Q: The target is a Zn-ribbon domain-containing OB-fold protein: MFTRDAFVGWLQEKKLMGARCGKCGQVYLPPRPYCPSCRSSEMEWHELSGRGEVAAFTAVHVAPTFMEKQGFGRGKPYATAVVRLQEGPGISARLVGVDAARPEEIKVGTQVEVDFLEVEAEGGKQVDLAFRPAT

The starting design is a 73-residue minibinder: QDLLAEFRDVGFEFAYDGLSLAASYFLRRAKRDEAFEALVELARENGFDYSRRELRRILRNAERNYFRYRPRQ

Computed backbone of the complex, before any changes:
């Protein structure tokens, strides 16, 4: 129920979903079937705002095959980040709307919002998780 | 051990990209062999199906990546 496959399924509906403890209110990513803090099994799906800040980032120069299909990795780097969401959890995703070829201009602490990227995959379209600078 | 604590509880949506970020972090905090074993353990804990050979490639590629990080508070 609170699985990675379910999380990815919510992404296809353009929803960033975590697990919230019905007892203590803590929100978790990845989603969890029980609360690590208070050990309750009263977990519920909770839609996250998609707002946060860049906690870490990298500019990737040697692209995996799926990114090469998008035109990266031949002198064209792309950025990835850990985003610390305002609700507390962190998550890794693409960082778009930045110049990965000039990574010194990208700042830790940049305020970001979720960007549900529609990409082509072998099974048809899919939604990948990304973040972009807010405003 | 502290290596994994900083990156264990971030959700990895993209296995390669999450492992690449973690590799960049580990390489700046530990010697190469220690960083590699941390990457292997992180992949195992998250159920990512990468061989040790593939994880070495991820680590090698991450050495050349620009990387910045601010610790959690």
């Amino acid at each position: 129920m609170f699985t990675r496959d379910a999380f990815v399924g919510w992404l296809q509906e353009k929803k960033l979903m975590g697990a919230r403890c019905g007892k203590c209110g803590q929100v978790y990513l990845p989603p969890r079937p029980y609360c690590p803090s208070c050990r309750s099994s009263e977990m519920e799906w909770h839609e996250l705002s998609g707002r946060g800040e860049v906690a870490a980032f990298t500019a990737v120069h040697v692209a995996p095959t799926f990114m090469e299909k998008q035109g990266f990795g031949r002198g064209k780097p792309y950025a990835t980040a850990v985003v610390r969401l305002q609700e507390g959890p962190g998550i890794s995703a693409r960082l778009v709307g930045v110049d990965a070829a000039r990574p010194e201009e990208i700042k830790v602490g940049t305020q970001v919002e979720v960007d549900f990227l529609e990409v082509e995959a072998e099974g048809g379209k899919q939604v990948d998780l990304a973040f972009r600078p807010a405003t | 051990q502290d290596l994994l604590a900083e990156f264990r509880d971030v959700g990895f949506e993209f296995a390669y990209d999450g492992l690449s970020l973690a590799a960049s972090y580990f390489l700046r905090r530990a010697k190469r062999d220690e960083a590699f074993e941390a990457l292997v353990e992180l992949a195992r804990e998250n159920g990512f199906d990468y061989s040790r050979r593939e994880l070495r490639r991820i680590l090698r590629n991450a050495e050349r990546n620009y990387f910045r990080y601010r610790p959690r508070q």

How does it sit?

A: All structures and binding outcomes here are computed predictions, not measurements. One binder strand pairs through Gly11 with target Gly90 and Ser92. Binder Tyr66, Arg68 and Arg70 pair with the backbone of target Ala59, Phe57 and Ala55. The binder's first helix sets Asp17 against target Tyr78, and Leu21 against a largely nonpolar patch.

Q: The first step is L21S/N46T. Leu21 covers target Ala56 to Thr58 and Thr80 to Val82, while Asn46 makes a backbone hydrogen bond to target Arg4. What does this do to binding?

A: It is predicted to impair binding, so the starting design remains the template, the best so far. Ser21 hydrogen-bonds to target Thr58 and Thr80, and Thr46 has no lasting contact. Lost nonpolar packing is a plausible cause, though either mutation could contribute.

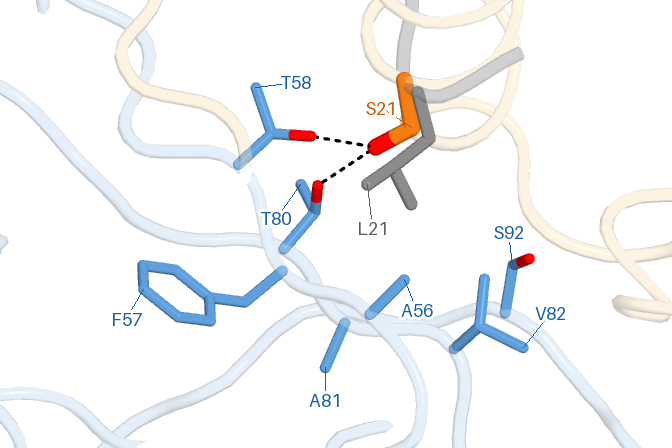
L21S among target residues including Phe57, Thr58 and Thr80, with the old side chain gray, the new one orange and the target blue. In every panel, a dashed line is a polar contact in that particular model; some don't hold up in repeat predictions, and the text doesn't count them.

Q: In G11I/F12Y/Y69W/R72W, Gly11 pairs with the target strand, Phe12's backbone bonds to target Arg4, Tyr69 rests on target Ala56, and Arg72 lies near target Arg84. How does this variant compare with the template?

A: It is predicted to bind more tightly and becomes the template. Ile11 only grazes target Ser92, Tyr12 and Trp69 keep the old contacts, and Trp72 lies against target Ala55, Val82 and Arg84. Binder Asp9 gains a salt bridge to target Arg32. No single mutation can be credited.

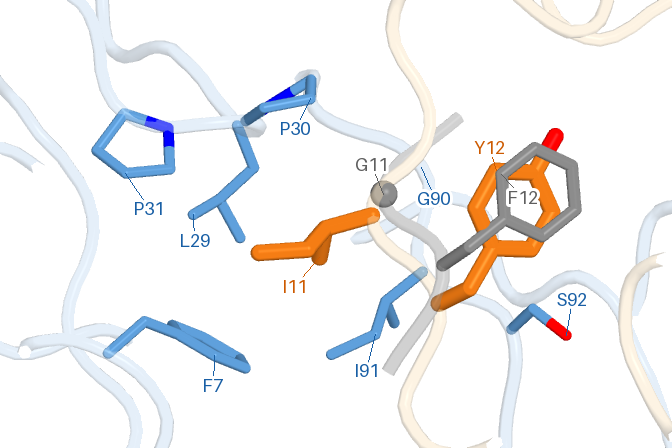
G11I/F12Y near target Phe7, Leu29, Ile91 and Ser92.

Q: Trp69 rests on target Ala56. Does reverting it with W69Y impair binding?

A: No, predicted binding is about the same, and the template keeps Trp69. Tyrosine also reaches target Ala56, so the larger ring seems to add little.

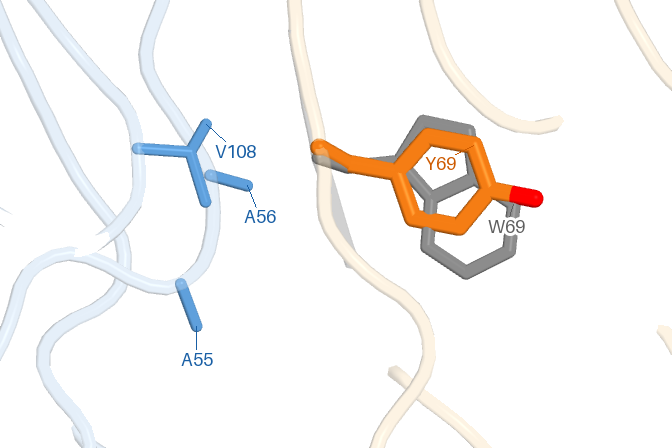
W69Y beside target Ala55, Ala56 and Val108.

Q: Ile11 only grazes target Ser92. Suppose I claim I11F makes a better binder. Do you agree?

A: I disagree; it is predicted to be about equal, and Ile11 stays. Phe11 pairs with the target strand and meets target Arg4, Phe7, Leu29, Pro30 and Ile91. Binder Asp9 loses its salt bridge and Val10 leaves target Gly90, perhaps offsetting the gain.

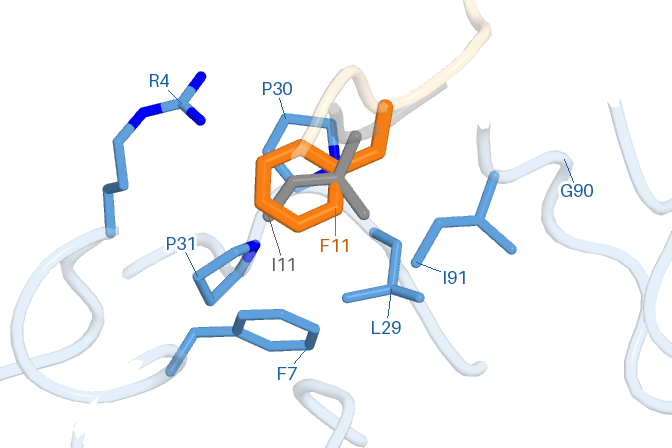
I11F among target Phe7, Leu29, Pro30 and Ile91.

Q: I11P/Y66P changes that same isoleucine and Tyr66, which touches target Phe57, Pro103 and Glu104 and pairs with Ala59. Would you expect a looser hold?

A: Yes, the modelled hold loosens, and neither is kept. Pro11 skims target Ser92. Pro66 meets target Ala59, His61 and Pro103 but loses the backbone pairing. Proline has no amide hydrogen to donate, which could hurt at either position.

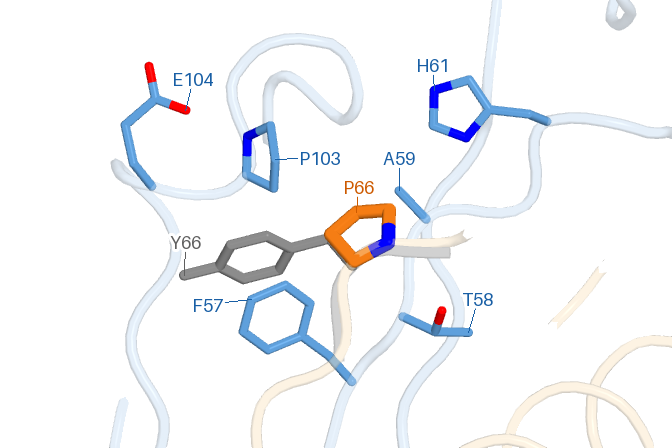
Y66P near target Phe57, Ala59, His61 and Pro103.

Q: Leu21 sits on target Phe57, Thr58, Thr80 and Ala81. Explain what L21Y does to binding.

A: It greatly impairs predicted binding, so leucine stays. Tyr21 still covers much of the patch and hydrogen-bonds to the backbone of target Ala81 and Val82, but binder Tyr66 loses its bond to target Thr58. The ring may be too bulky here.

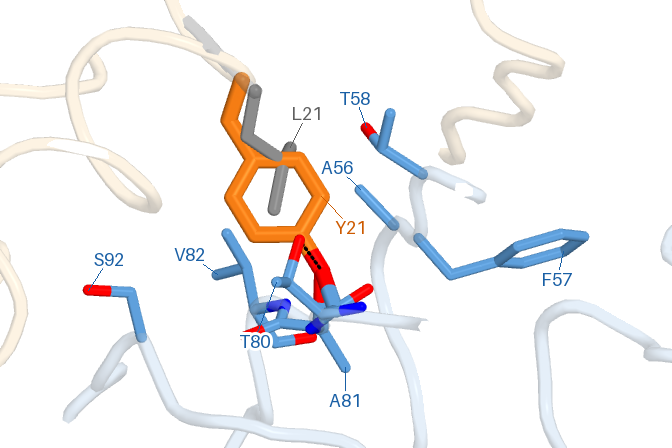
L21Y against target Ala56, Thr58, Ala81 and Val82.

Q: Next is F14L/N65T/Y66L/R70E. Phe14 touches target Asp128, Asn65 and Tyr66 meet target Ala59, and Arg70 bonds to target Glu53 and Ala55. How does this variant bind?

A: Far more weakly than the template in the prediction, so it is dropped. Leu14 leaves target Asp128, Thr65 keeps its contact, and Leu66 and Glu70 lose their backbone pairing. Glu70 also gives up the salt bridge to target Glu53. Several losses probably add up.

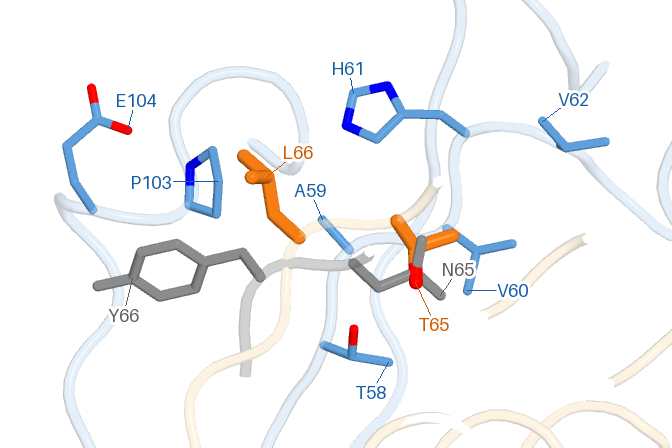
N65T/Y66L near target Thr58, Ala59 and Pro103.

Q: Tyr16 bonds to the backbone of target Val62 and leans on target Pro64, while Phe67 touches target Ala56. Does Y16D/F67Y impair binding?

A: Yes, predicted binding is severely impaired, and the template stands. Asp16 touches only the target's Phe66, and Tyr67 skims target Phe57 and Thr58. Aromatic rings stack well on proline, so losing Tyr16 may matter, but its effect isn't isolated.

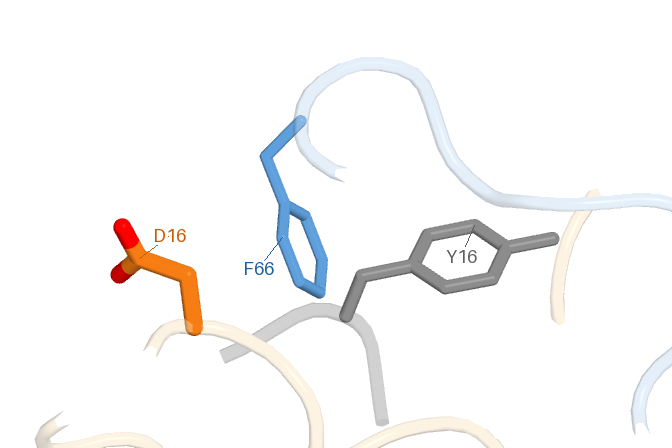
Y16D beside target Phe66, with the old binder laid onto the new pose.

Q: Tyr12's backbone bonds to target Arg4. My claim is that Y12F makes a better binder. Agree or disagree?

A: Agree, it is predicted to bind better and becomes the template. Phe12 keeps that bond and settles against target Ser92, while binder Asp9 pairs with target Gly90. Removing the hydroxyl may let the strand seat more closely.

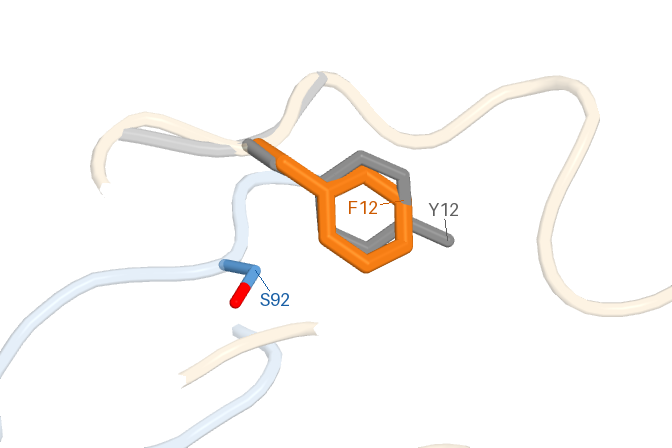
Y12F beside target Ser92.

Q: Gly18 just brushes target Ser92. Would you expect G18H to loosen the hold?

A: Yes, the predicted hold loosens sharply, so glycine stays. His18 hydrogen-bonds to target Ser92, but binder Phe12 loses its contact there, and binder Asp9 and Ile11 stop pairing with target Gly90. The added bulk probably crowds the strand.

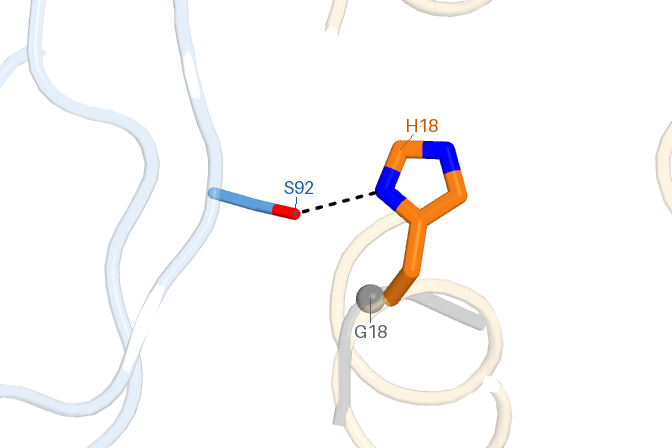
G18H beside target Ser92.

Q: Arg8 makes a backbone hydrogen bond to target Arg32. What does R8M do?

A: It strongly impairs computed binding and is dropped. Met8 finds no stable partner, binder Asp9 unpairs from target Gly90, and Leu21 leaves target Val82. The loop may shift, though the contacts don't fully explain so large an effect.

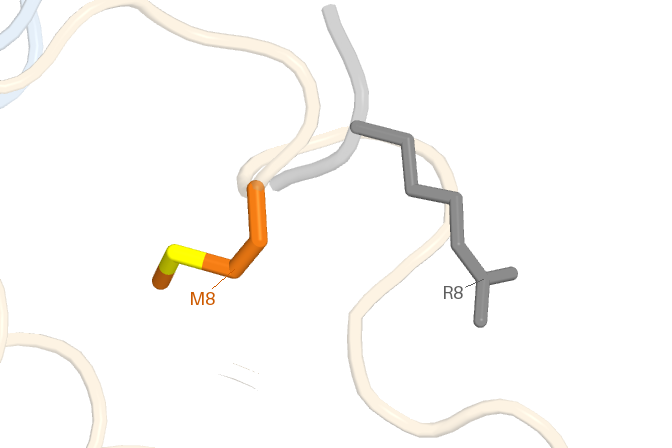
R8M, with the old binder laid onto the new pose and no target residue close enough to draw.

Q: In the current template, Ile11 nestles against target Phe7, Leu29, Pro30 and Ile91 and pairs with Gly90 and Ser92. How does I11G compare?

A: It is predicted to bind far more weakly, so Ile11 stays. Glycine preserves the backbone pairing but loses the side-chain packing, which suggests that filling this hydrophobic pocket matters.

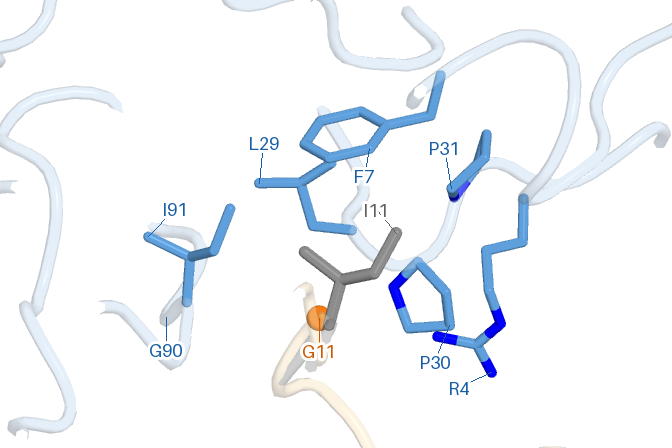
I11G among target Phe7, Leu29, Pro30 and Ile91.

Q: Consider D17E/N61S/N65Y/Y66F. Asp17 meets target Tyr78 and Thr80, Asn61 touches target Val62, and Asn65 and Tyr66 meet target Ala59. Is binding impaired?

A: Yes, it is predicted to be, and the template stands. Glu17, Ser61 and Phe66 in the binder keep the old contacts, while Tyr65 adds target Val60, His61 and Val62. These contacts don't explain the decline.

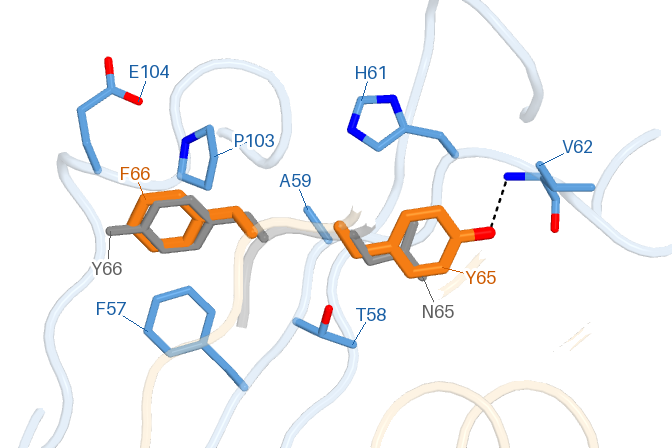
N65Y/Y66F near target Phe57, Ala59, His61 and Val62.

Q: Asp17 hydrogen-bonds to target Tyr78, and Tyr66 lies against target Phe57, Pro103 and Glu104. Would you agree that D17E/Y66G makes a better binder?

A: No, it is predicted to bind far worse and is dropped. Glu17 keeps its contacts, but Gly66 merely brushes target His61, and binder Glu13 loses its backbone bonds to the target. Losing the ring and freeing the backbone is a likely cause, though D17E may contribute.

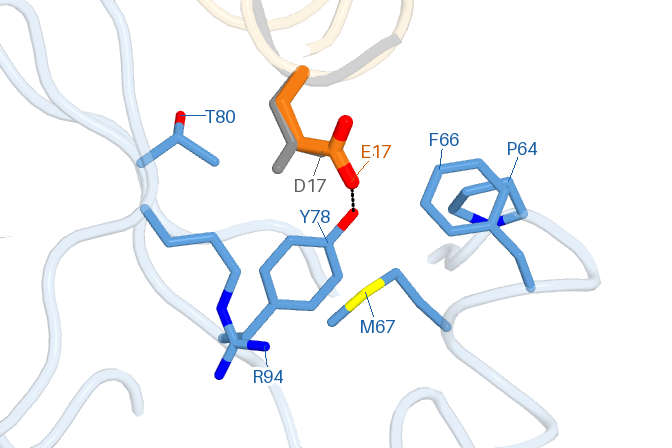
D17E near target Tyr78, Thr80 and Arg94.

Q: Phe14 now touches target Pro64, and Arg68 pairs with and leans on target Phe57. Should F14D/R68Y loosen the hold?

A: Yes, the modelled hold loosens, so neither is kept. Tyr68 retains the old contacts, while Asp14 only grazes target Ser92. Binder Asn65 and Tyr66 also lose contacts, so the trouble could lie at either site.

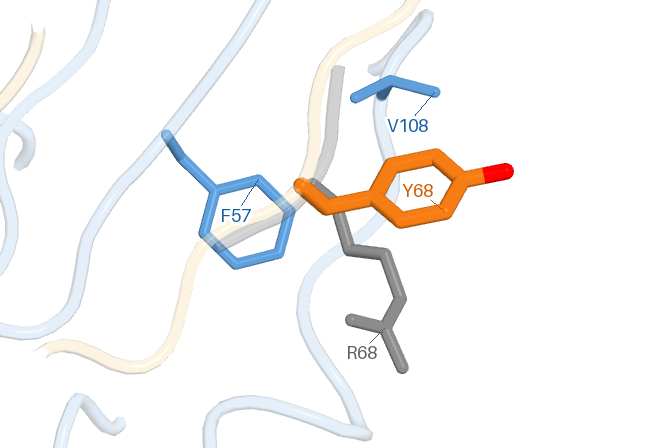
R68Y beside target Phe57 and Val108.

Q: Asn65 touches target Ala59, and Trp72 lies on target Ala55 and Arg84. Explain what N65D/W72R does.

A: It leaves predicted binding about unchanged, and the template stands. Asp65 adds contact with target Val60 and hydrogen bonds to target His61, while Arg72 brings a like charge near target Arg84. The effects may cancel, or both may be small.

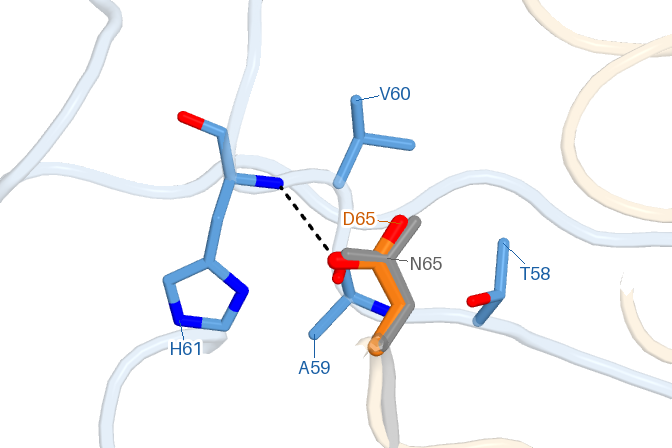
N65D beside target Ala59, Val60 and His61.

Q: E13V/W72R changes the same tryptophan along with Glu13, which bonds through its backbone to target Arg4 and Ser92 and touches Asp128 and Leu129. How does it compare?

A: It is predicted to bind more tightly and becomes the template. Val13 keeps the backbone bonds and the contact with target Leu129, and Arg72 again sits near target Arg84. Removing a negative charge beside target Asp128 plausibly helps, although E13V isn't tested alone.

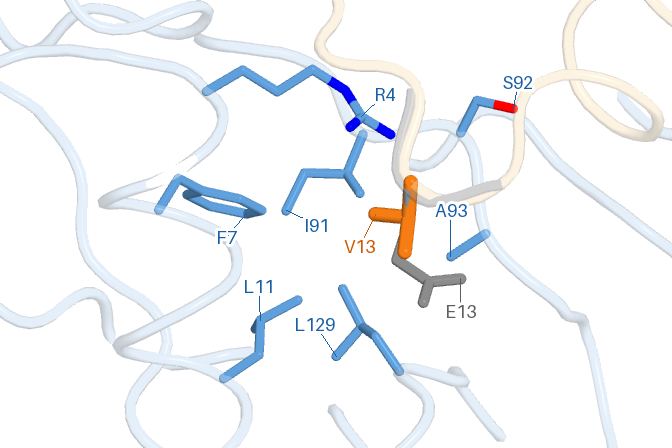
E13V among target Arg4, Phe7, Ser92 and Leu129.

Q: Leu21 covers target Ala56 to Thr58, Ala81 and Val82, and Tyr66 meets target Phe57, Pro103 and Glu104. Does L21F/Y66T impair binding?

A: Yes, predicted binding falls steeply, and both are dropped. Phe21 loses target Thr58 and Ala81. Thr66 still pairs with target Ala59 but leaves Phe57 and Glu104. One side chain may be too large and the other too small.

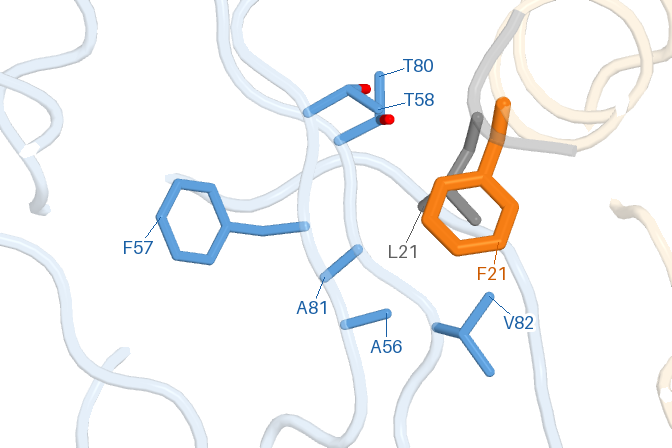
L21F against target Ala56, Phe57 and Val82.

Q: Take V13A/Y66L/F67W/W69R. Val13 touches target Leu129, Tyr66 pairs with target Ala59, Phe67 skims target Ala56 to Thr58, and Trp69 rests on target Ala56. If I call this a better binder, do you agree?

A: I disagree; it is predicted to bind worse, and the template stands. Ala13 touches target Ala93 and Leu129 but loses its bond to Arg4. Binder Leu66, Trp67 and Arg69 make no lasting contact, and Arg68 unpairs from target Phe57, suggesting that this strand peels away.

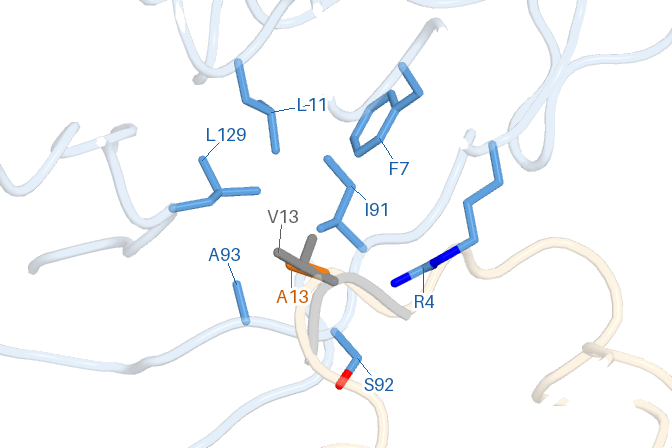
V13A near target Arg4, Ser92, Ala93 and Leu129.

Q: Which design is best overall?

A: The one carrying G11I/E13V/Y69W relative to the start, with positions 12 and 72 back to their original residues. It is predicted to bind far better than the starting design, with a confidently modelled interface. Its sequence is: QDLLAEFRDVIFVFAYDGLSLAASYFLRRAKRDEAFEALVELARENGFDYSRRELRRILRNAERNYFRWRPRQ

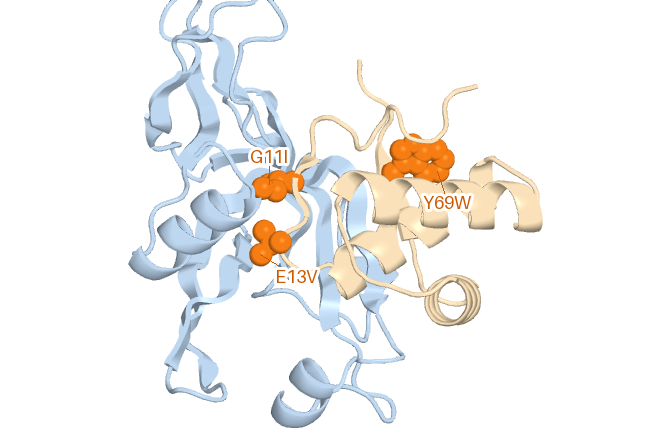
The final complex, with the target pale blue, the binder pale orange and the side chains that differ from the start as orange spheres.

Q: What does this target want from a binder?

A: The predictions favor backbone pairing along target Gly90 to Ser92 and Ala55 to Ala59, supported by well-fitted nonpolar side chains. On the binder, that means isoleucine or phenylalanine at 11, phenylalanine over tyrosine at 12, and probably an uncharged residue such as valine at 13, near target Asp128. They also favor keeping Arg8, the tiny Gly18 and the medium-sized Leu21.

Every variant that replaces binder Tyr66 fares worse, though always alongside other mutations. The case for keeping binder Phe14, Tyr16, Asp17 and Arg70 likewise rests on combined changes, while position 69 accepts tyrosine or tryptophan.

The predictions disfavor emptying the pocket at 11, crowding 18 or 21, and disrupting either strand pairing. A new hydrogen bond is no guarantee, since variants gaining one at 18 or 21 still lose predicted binding.